# Substitutions in a nanobody designed against a Treponema VapC toxin

The surface covered by the binder comprised helical residues, a short strand and adjoining loops on a type II toxin-antitoxin system VapC family toxin from Treponema sp. The binder was a 125-residue nanobody.

Target sequence: MIILDTHTLLWFLTDSHKLPEDLKKYISQEKNVSISIVSLWEIAIKKNLGKLKIDYTISQLEKLCYEKAVSILPVIPKDLYILETLERIHNDPFDRIIVCQSISNSATIISKDSTIPRYPVSVKWE

Starting nanobody: QVQLVESGGGSVQAGGSLRLSCAASGRTSSINAMAWFRQAPGKERENVAVIFWKFGTTYYAESVKGRFTISRDNAKNTVYLQMNSLKPEDTAVYYCAAIDSLIVEDYGPDEIDYWGQGTQVTVSS

Residues were numbered sequentially along each chain, without an antibody numbering scheme. The target's strand, L52, K53 and I54, lay between loop residues K51 and D55, and the helices contributed H7, L10, W11, T14, K46 and Q60, among others.

All structures and outcomes were computed, and none was verified experimentally. In each round a script applied substitutions to the running best, initially the starting nanobody, which could not be placed reliably on the target.

## Round 1. F52→K, T57→H

The binder bearing F52→K and T57→H in CDR2 was predicted to bind worse than the running best. Neither had a dependable pose, so contacts could not explain the difference. Both substitutions were discarded.

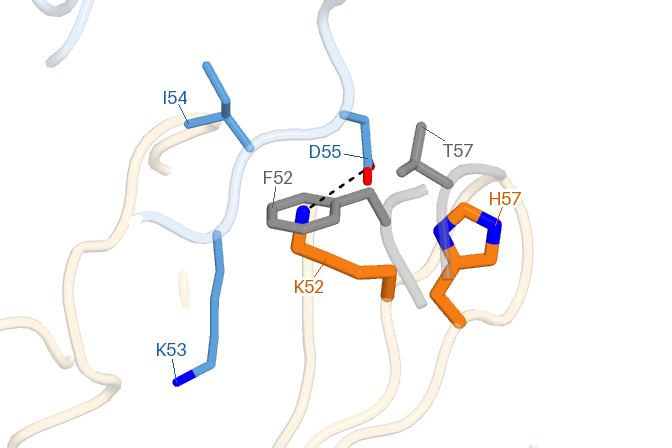
F52→K and T57→H near target K53, I54 and D55, with old side chains gray, new ones orange and target residues blue. Dashes in these pictures mark polar contacts in a single prediction; the text follows the consensus of the predictions, so the two can differ.

## Round 2. F52→P, I103→Y

F52→P in CDR2 and I103→Y in CDR3 were evaluated together, and the prediction was unfavorable. Proline restricts the backbone and tyrosine adds bulk, but with the pose still uncertain, neither could be blamed. The pair was dropped.

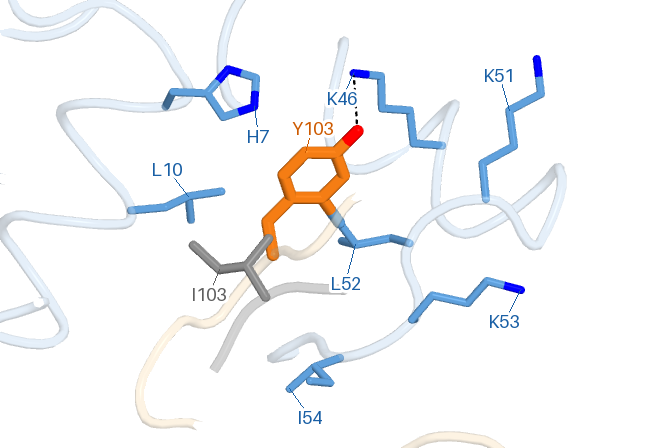
I103→Y with target H7, L10, K46 and K51 through I54.

## Round 3. Y59→R, Y107→F

Given Y59→R in CDR2 and Y107→F in CDR3, binding was expected to diminish. The substitutions added a positive charge and removed a hydroxyl, but no reliable interface emerged to explain the result. Neither was kept.

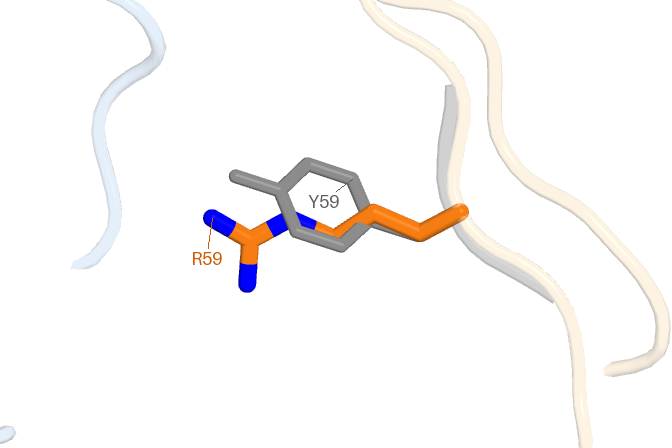
Y59→R, with the old binder laid onto the new pose and no target residue close enough to draw.

## Round 4. W53→L, G108→Q, E111→D

With W53→L in CDR2 and G108→Q and E111→D in CDR3, the binder was predicted to bind about as well as the running best. Its placement remained unresolved, and the starting design was retained.

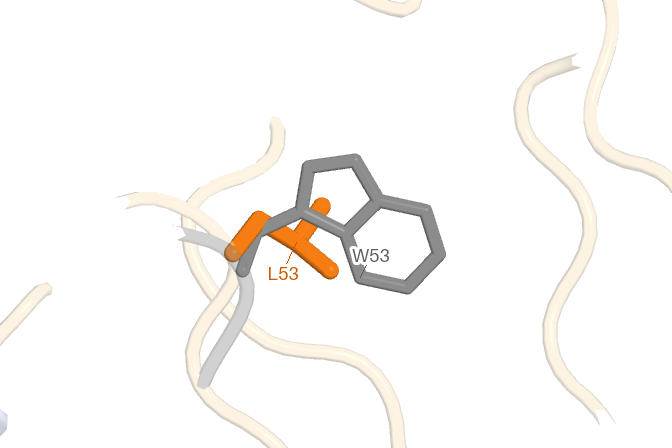
W53→L, with no target residue close enough to draw.

## Round 5. V104→M, G108→E

For V104→M and G108→E in CDR3, the computed effect on binding was favorable. A credible pose appeared, in which binder M104 lay against target K53 and the two backbones were hydrogen-bonded. Methionine's flexible chain plausibly suited the aliphatic stem of that lysine. Binder E108 made no consistent target contact, although an indirect contribution could not be excluded. Both were carried forward.

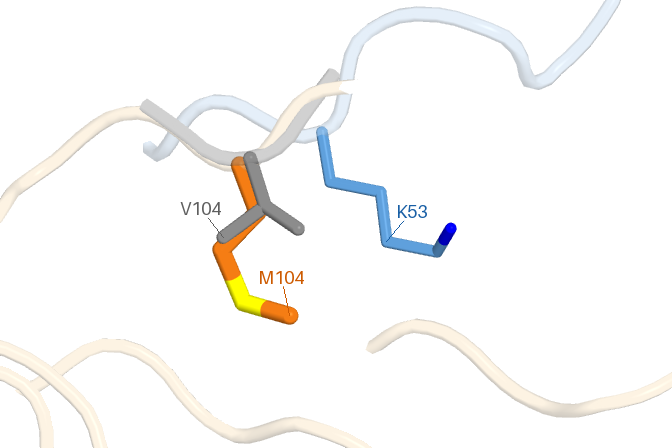
V104→M beside target K53.

## Round 6. T57→V, Y59→F

Given T57→V and Y59→F in CDR2, weaker binding was expected. Binder T57 had hydrogen-bonded with both the side chain and the backbone of target D55, and binder Y59 with the backbone of target I54. Valine and phenylalanine, which lack hydroxyls, still rested against target D55 and K53 respectively, but lost these bonds. A new salt bridge from binder E111 to target K18 apparently did not compensate. The pair was rejected.

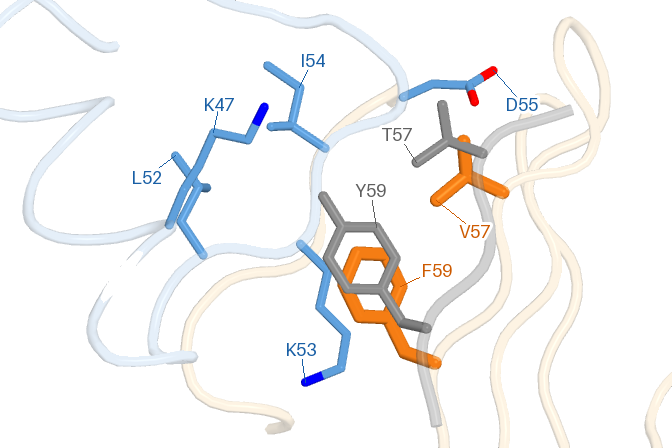
T57→V and Y59→F with target K47 and L52 through D55.

## Round 7. I99→V, E105→I

The binder carrying I99→V and E105→I in CDR3 was predicted to bind less well than the running best. Position 99 had no persistent target contact in either form. Binder E105 had hydrogen-bonded to target H7 and touched target L52, whereas isoleucine kept only nonpolar contact with H7. Loss of the carboxylate was the likelier cause, and neither substitution was retained.

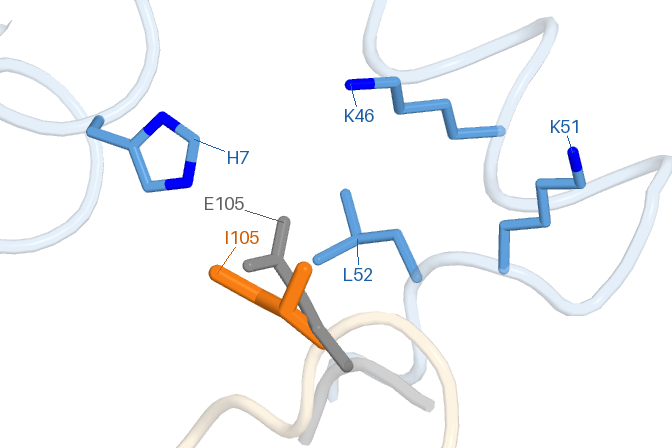
E105→I with target H7, K46, K51 and L52.

## Round 8. M104→G, D106→R

M104→G and D106→R in CDR3 were assessed, and the prediction was strongly unfavorable. Binder M104 and D106 had paired through their backbones with target K53 and K51, and the variant could no longer be positioned reliably. Glycine may have loosened the segment, while arginine may have been repelled by the lysines. Both were discarded.

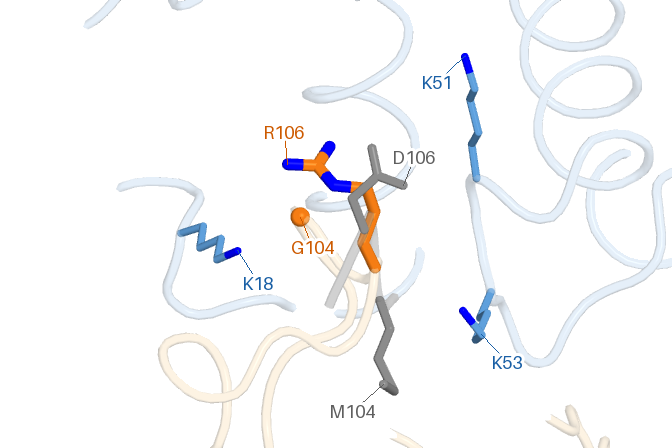
M104→G and D106→R with target K18, K51 and K53, the variant laid onto the earlier design's pose.

## Round 9. F55→K, G56→Y

With F55→K and G56→Y in CDR2, binding was expected to decline. Binder F55 had lain against target D55, Y56 and Q60, while binder G56 only grazed D55. The variant lacked a dependable pose, perhaps because lysine replaced a flat ring or because tyrosine strained a loop suited to glycine. Neither was kept.

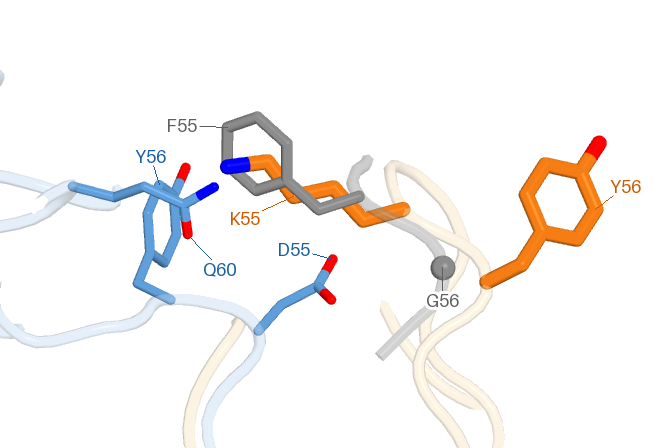
F55→K and G56→Y with target D55, Y56 and Q60.

## Round 10. G56→I, Y59→L, D106→A

The binder bearing G56→I and Y59→L in CDR2 and D106→A in CDR3 was predicted to bind far worse than the running best, and its pose became uncertain. Leucine could not reproduce the hydrogen bond from binder Y59 to the target I54 backbone, and the glycine was again replaced. Alanine could in principle have preserved the backbone bond to target K51. The causes were not separable, and all three were dropped.

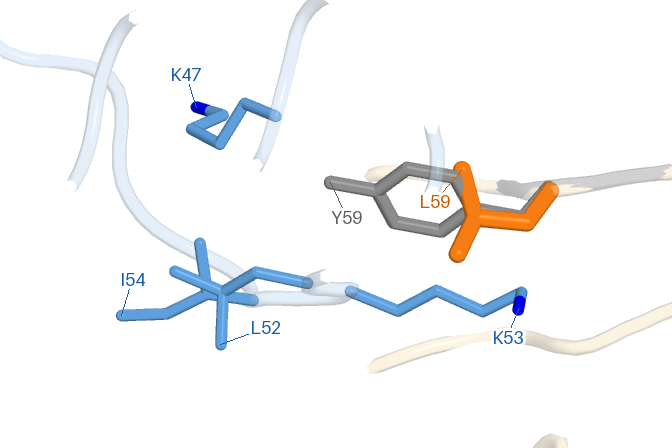
Y59→L with target K47, L52, K53 and I54, the variant laid onto the earlier design's pose.

## Round 11. K54→L, T57→R, D106→G

For K54→L and T57→R in CDR2 with D106→G in CDR3, the computed effect was markedly unfavorable. Binder K54 and T57 had both hydrogen-bonded to target D55, and no reliable pose survived. Although opposite in charge to that aspartate, arginine may have been too long for the space threonine occupied. The running best was unchanged.

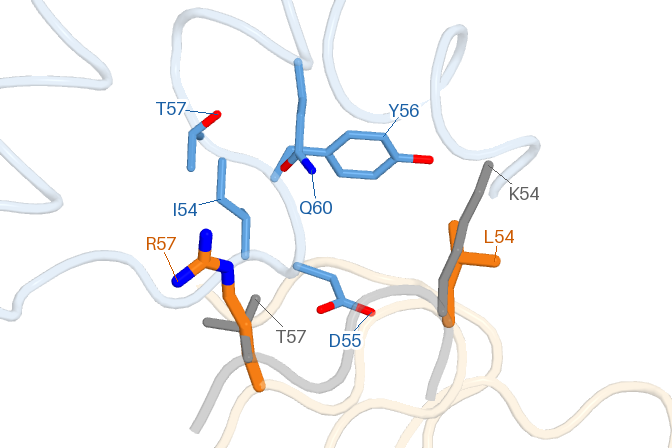
K54→L and T57→R with the target's I54, D55, Y56, T57 and Q60.

## Round 12. D100→R, L102→P, D106→G

Given D100→R, L102→P and D106→G in CDR3, binding was expected to be essentially unaltered. Arginine settled against target H17, which aspartate had only brushed. Proline kept the contact with target T14 but lost that with Y56, and glycine gave up the backbone bond to target K51. Gains and losses may have cancelled, and the set was not adopted. The pose survived D106→G here, suggesting that this substitution alone did not explain round 11.

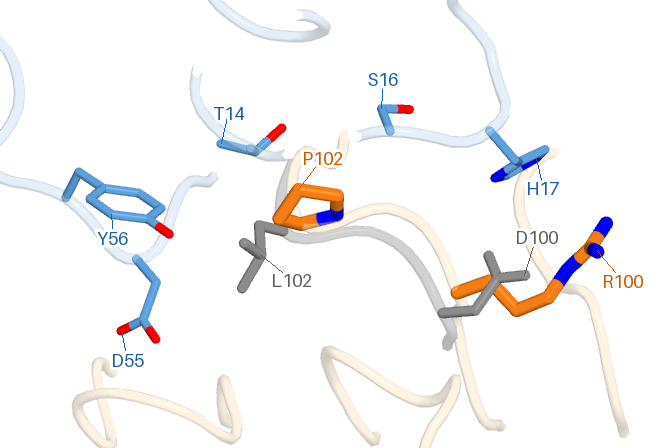
D100→R and L102→P with target T14, S16, H17, D55 and Y56.

## Round 13. F55→H, D100→R

The binder with F55→H in CDR2 and D100→R in CDR3 was predicted to bind better than the running best. The longer arginine both lay along target H17 and hydrogen-bonded to it. Histidine preserved the contacts with target D55 and Y56, though not Q60. Elsewhere, binder E111 gained a salt bridge with target K18, and binder T57 lost its bond to the target D55 backbone. Neither substitution was tested alone, and both were carried forward.

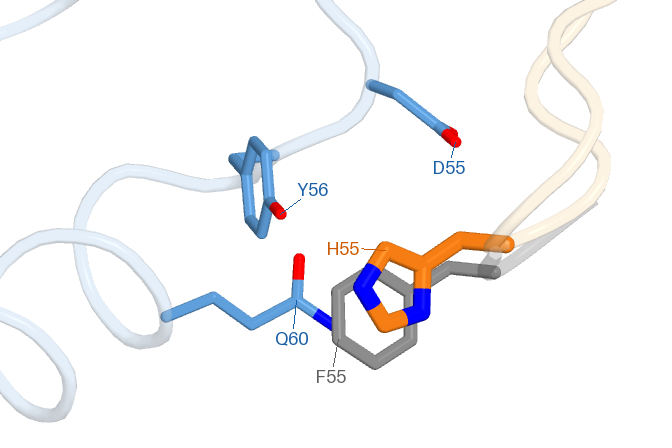
F55→H with target D55, Y56 and Q60.

## Round 14. H55→F, L102→P, I103→W, D106→E

H55→F in CDR2 was evaluated with L102→P, I103→W and D106→E in CDR3, and the prediction was favorable. Binder I103 had touched target L10 and I54, whereas tryptophan also reached H7, W11 and L52, plausibly filling this largely hydrophobic patch more completely. Phenylalanine regained target Q60, and proline kept leucine's contacts. At binder position 106, a salt bridge with target K53 gave way to a backbone bond with K51.

Elsewhere, binder E105 gained a salt bridge with target K46 but no longer lay against H7. Binder T57 recovered its bond to the target D55 backbone, and binder K54 lost one to target Y56. All four substitutions were adopted, with none individually credited.

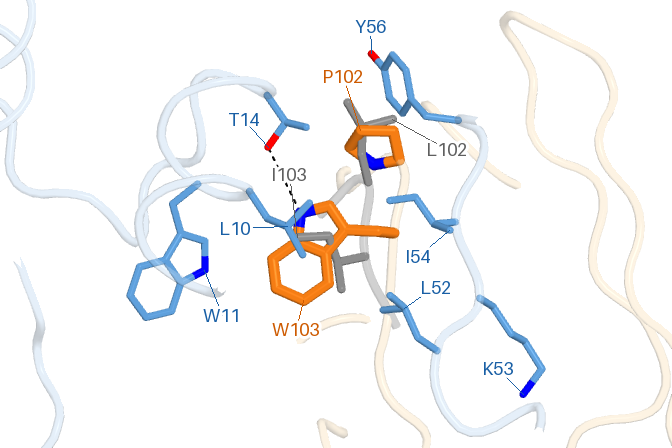
L102→P and I103→W with target L10, W11, T14, L52 through I54, and Y56.

## Round 15. V50→F, F52→Y, F55→L, G56→T

Given V50→F, F52→Y, F55→L and G56→T in CDR2, binding was expected to be greatly diminished. Binder F52 had spanned target K53 through D55, and binder V50 had just reached K53. The variant had no trustworthy pose. Added bulk at positions 50, 52 and 56, or loss of the ring at 55, might have been responsible. The set was rejected.

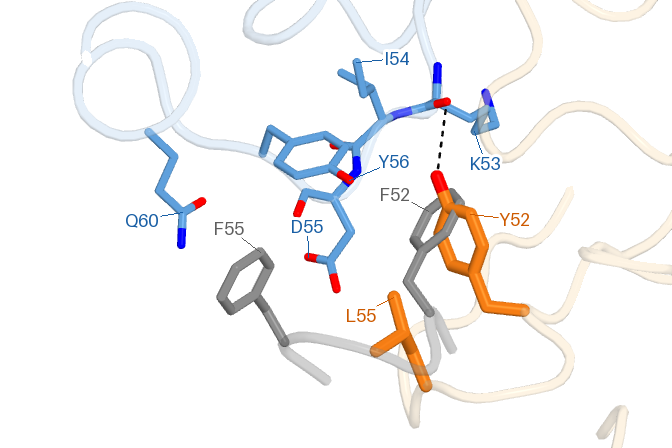
F52→Y and F55→L with target K53 through Y56 and Q60.

## Round 16. F55→H, P102→H, M104→Y

The binder bearing F55→H in CDR2 and P102→H and M104→Y in CDR3 was predicted to bind better than the running best. Both histidines retained their predecessors' contacts. Tyrosine kept the backbone bond with target K53 and added contact with that lysine, whose stem could suit an aromatic face. Binder E106 gained a salt bridge with the same residue, while binder T57 again lost its bond to the target D55 backbone. All three were kept.

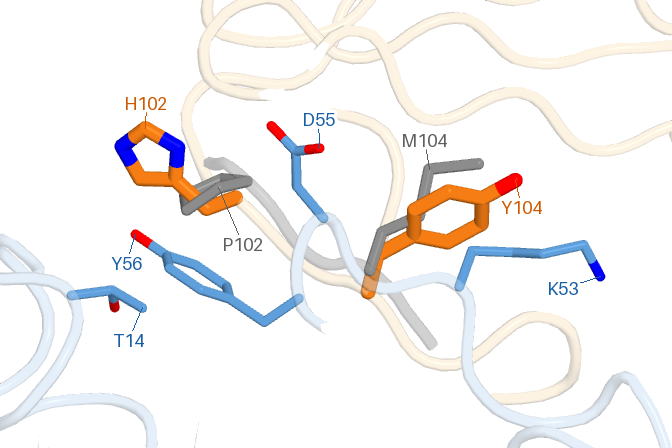
P102→H and M104→Y with target T14, K53, D55 and Y56.

## The resulting design and what the target favored

Round 16 gave the best design overall, with predicted binding far better than that of the start and a moderately confident interface. It carried F55→H, D100→R, L102→H, I103→W, V104→Y, D106→E and G108→E.

Final nanobody: QVQLVESGGGSVQAGGSLRLSCAASGRTSSINAMAWFRQAPGKERENVAVIFWKHGTTYYAESVKGRFTISRDNAKNTVYLQMNSLKPEDTAVYYCAAIRSHWYEEYEPDEIDYWGQGTQVTVSS

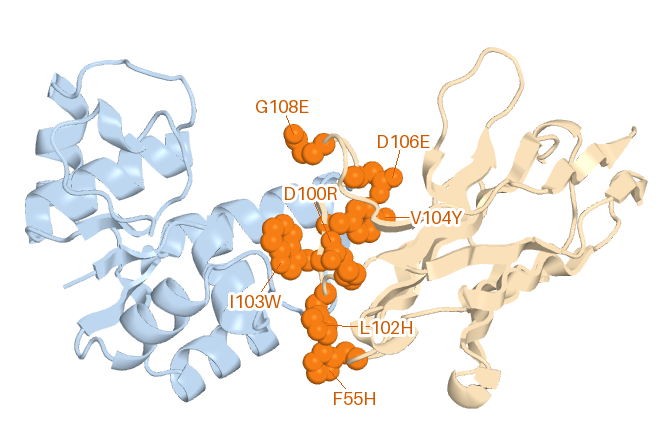
The whole final complex, with the target pale blue, the binder pale orange and side chains differing from the start as orange spheres.

The predictions favored a CDR3 running along the target's strand, with binder positions 102, 104 and 106 paired through their backbones to target D55, K53 and K51. Preferred side chains were tryptophan at 103 for the patch around target L10, W11 and I54, tyrosine or methionine at 104 against target K53, and arginine at 100 for target H17. Glutamates at 105 and 106 complemented target K46 and K53, whereas position 102 accepted varied side chains.

In CDR2, the predictions favored phenylalanine at 52, a flat ring at 55, glycine at 56, and the hydroxyl-bearing T57 and Y59 facing target D55 and I54. They disfavored removing those hydroxyls, enlarging position 56, making 105 hydrophobic, or combining glycine at 104 with a positive charge at 106. Because substitutions were always made in groups, each of these preferences remained an inference.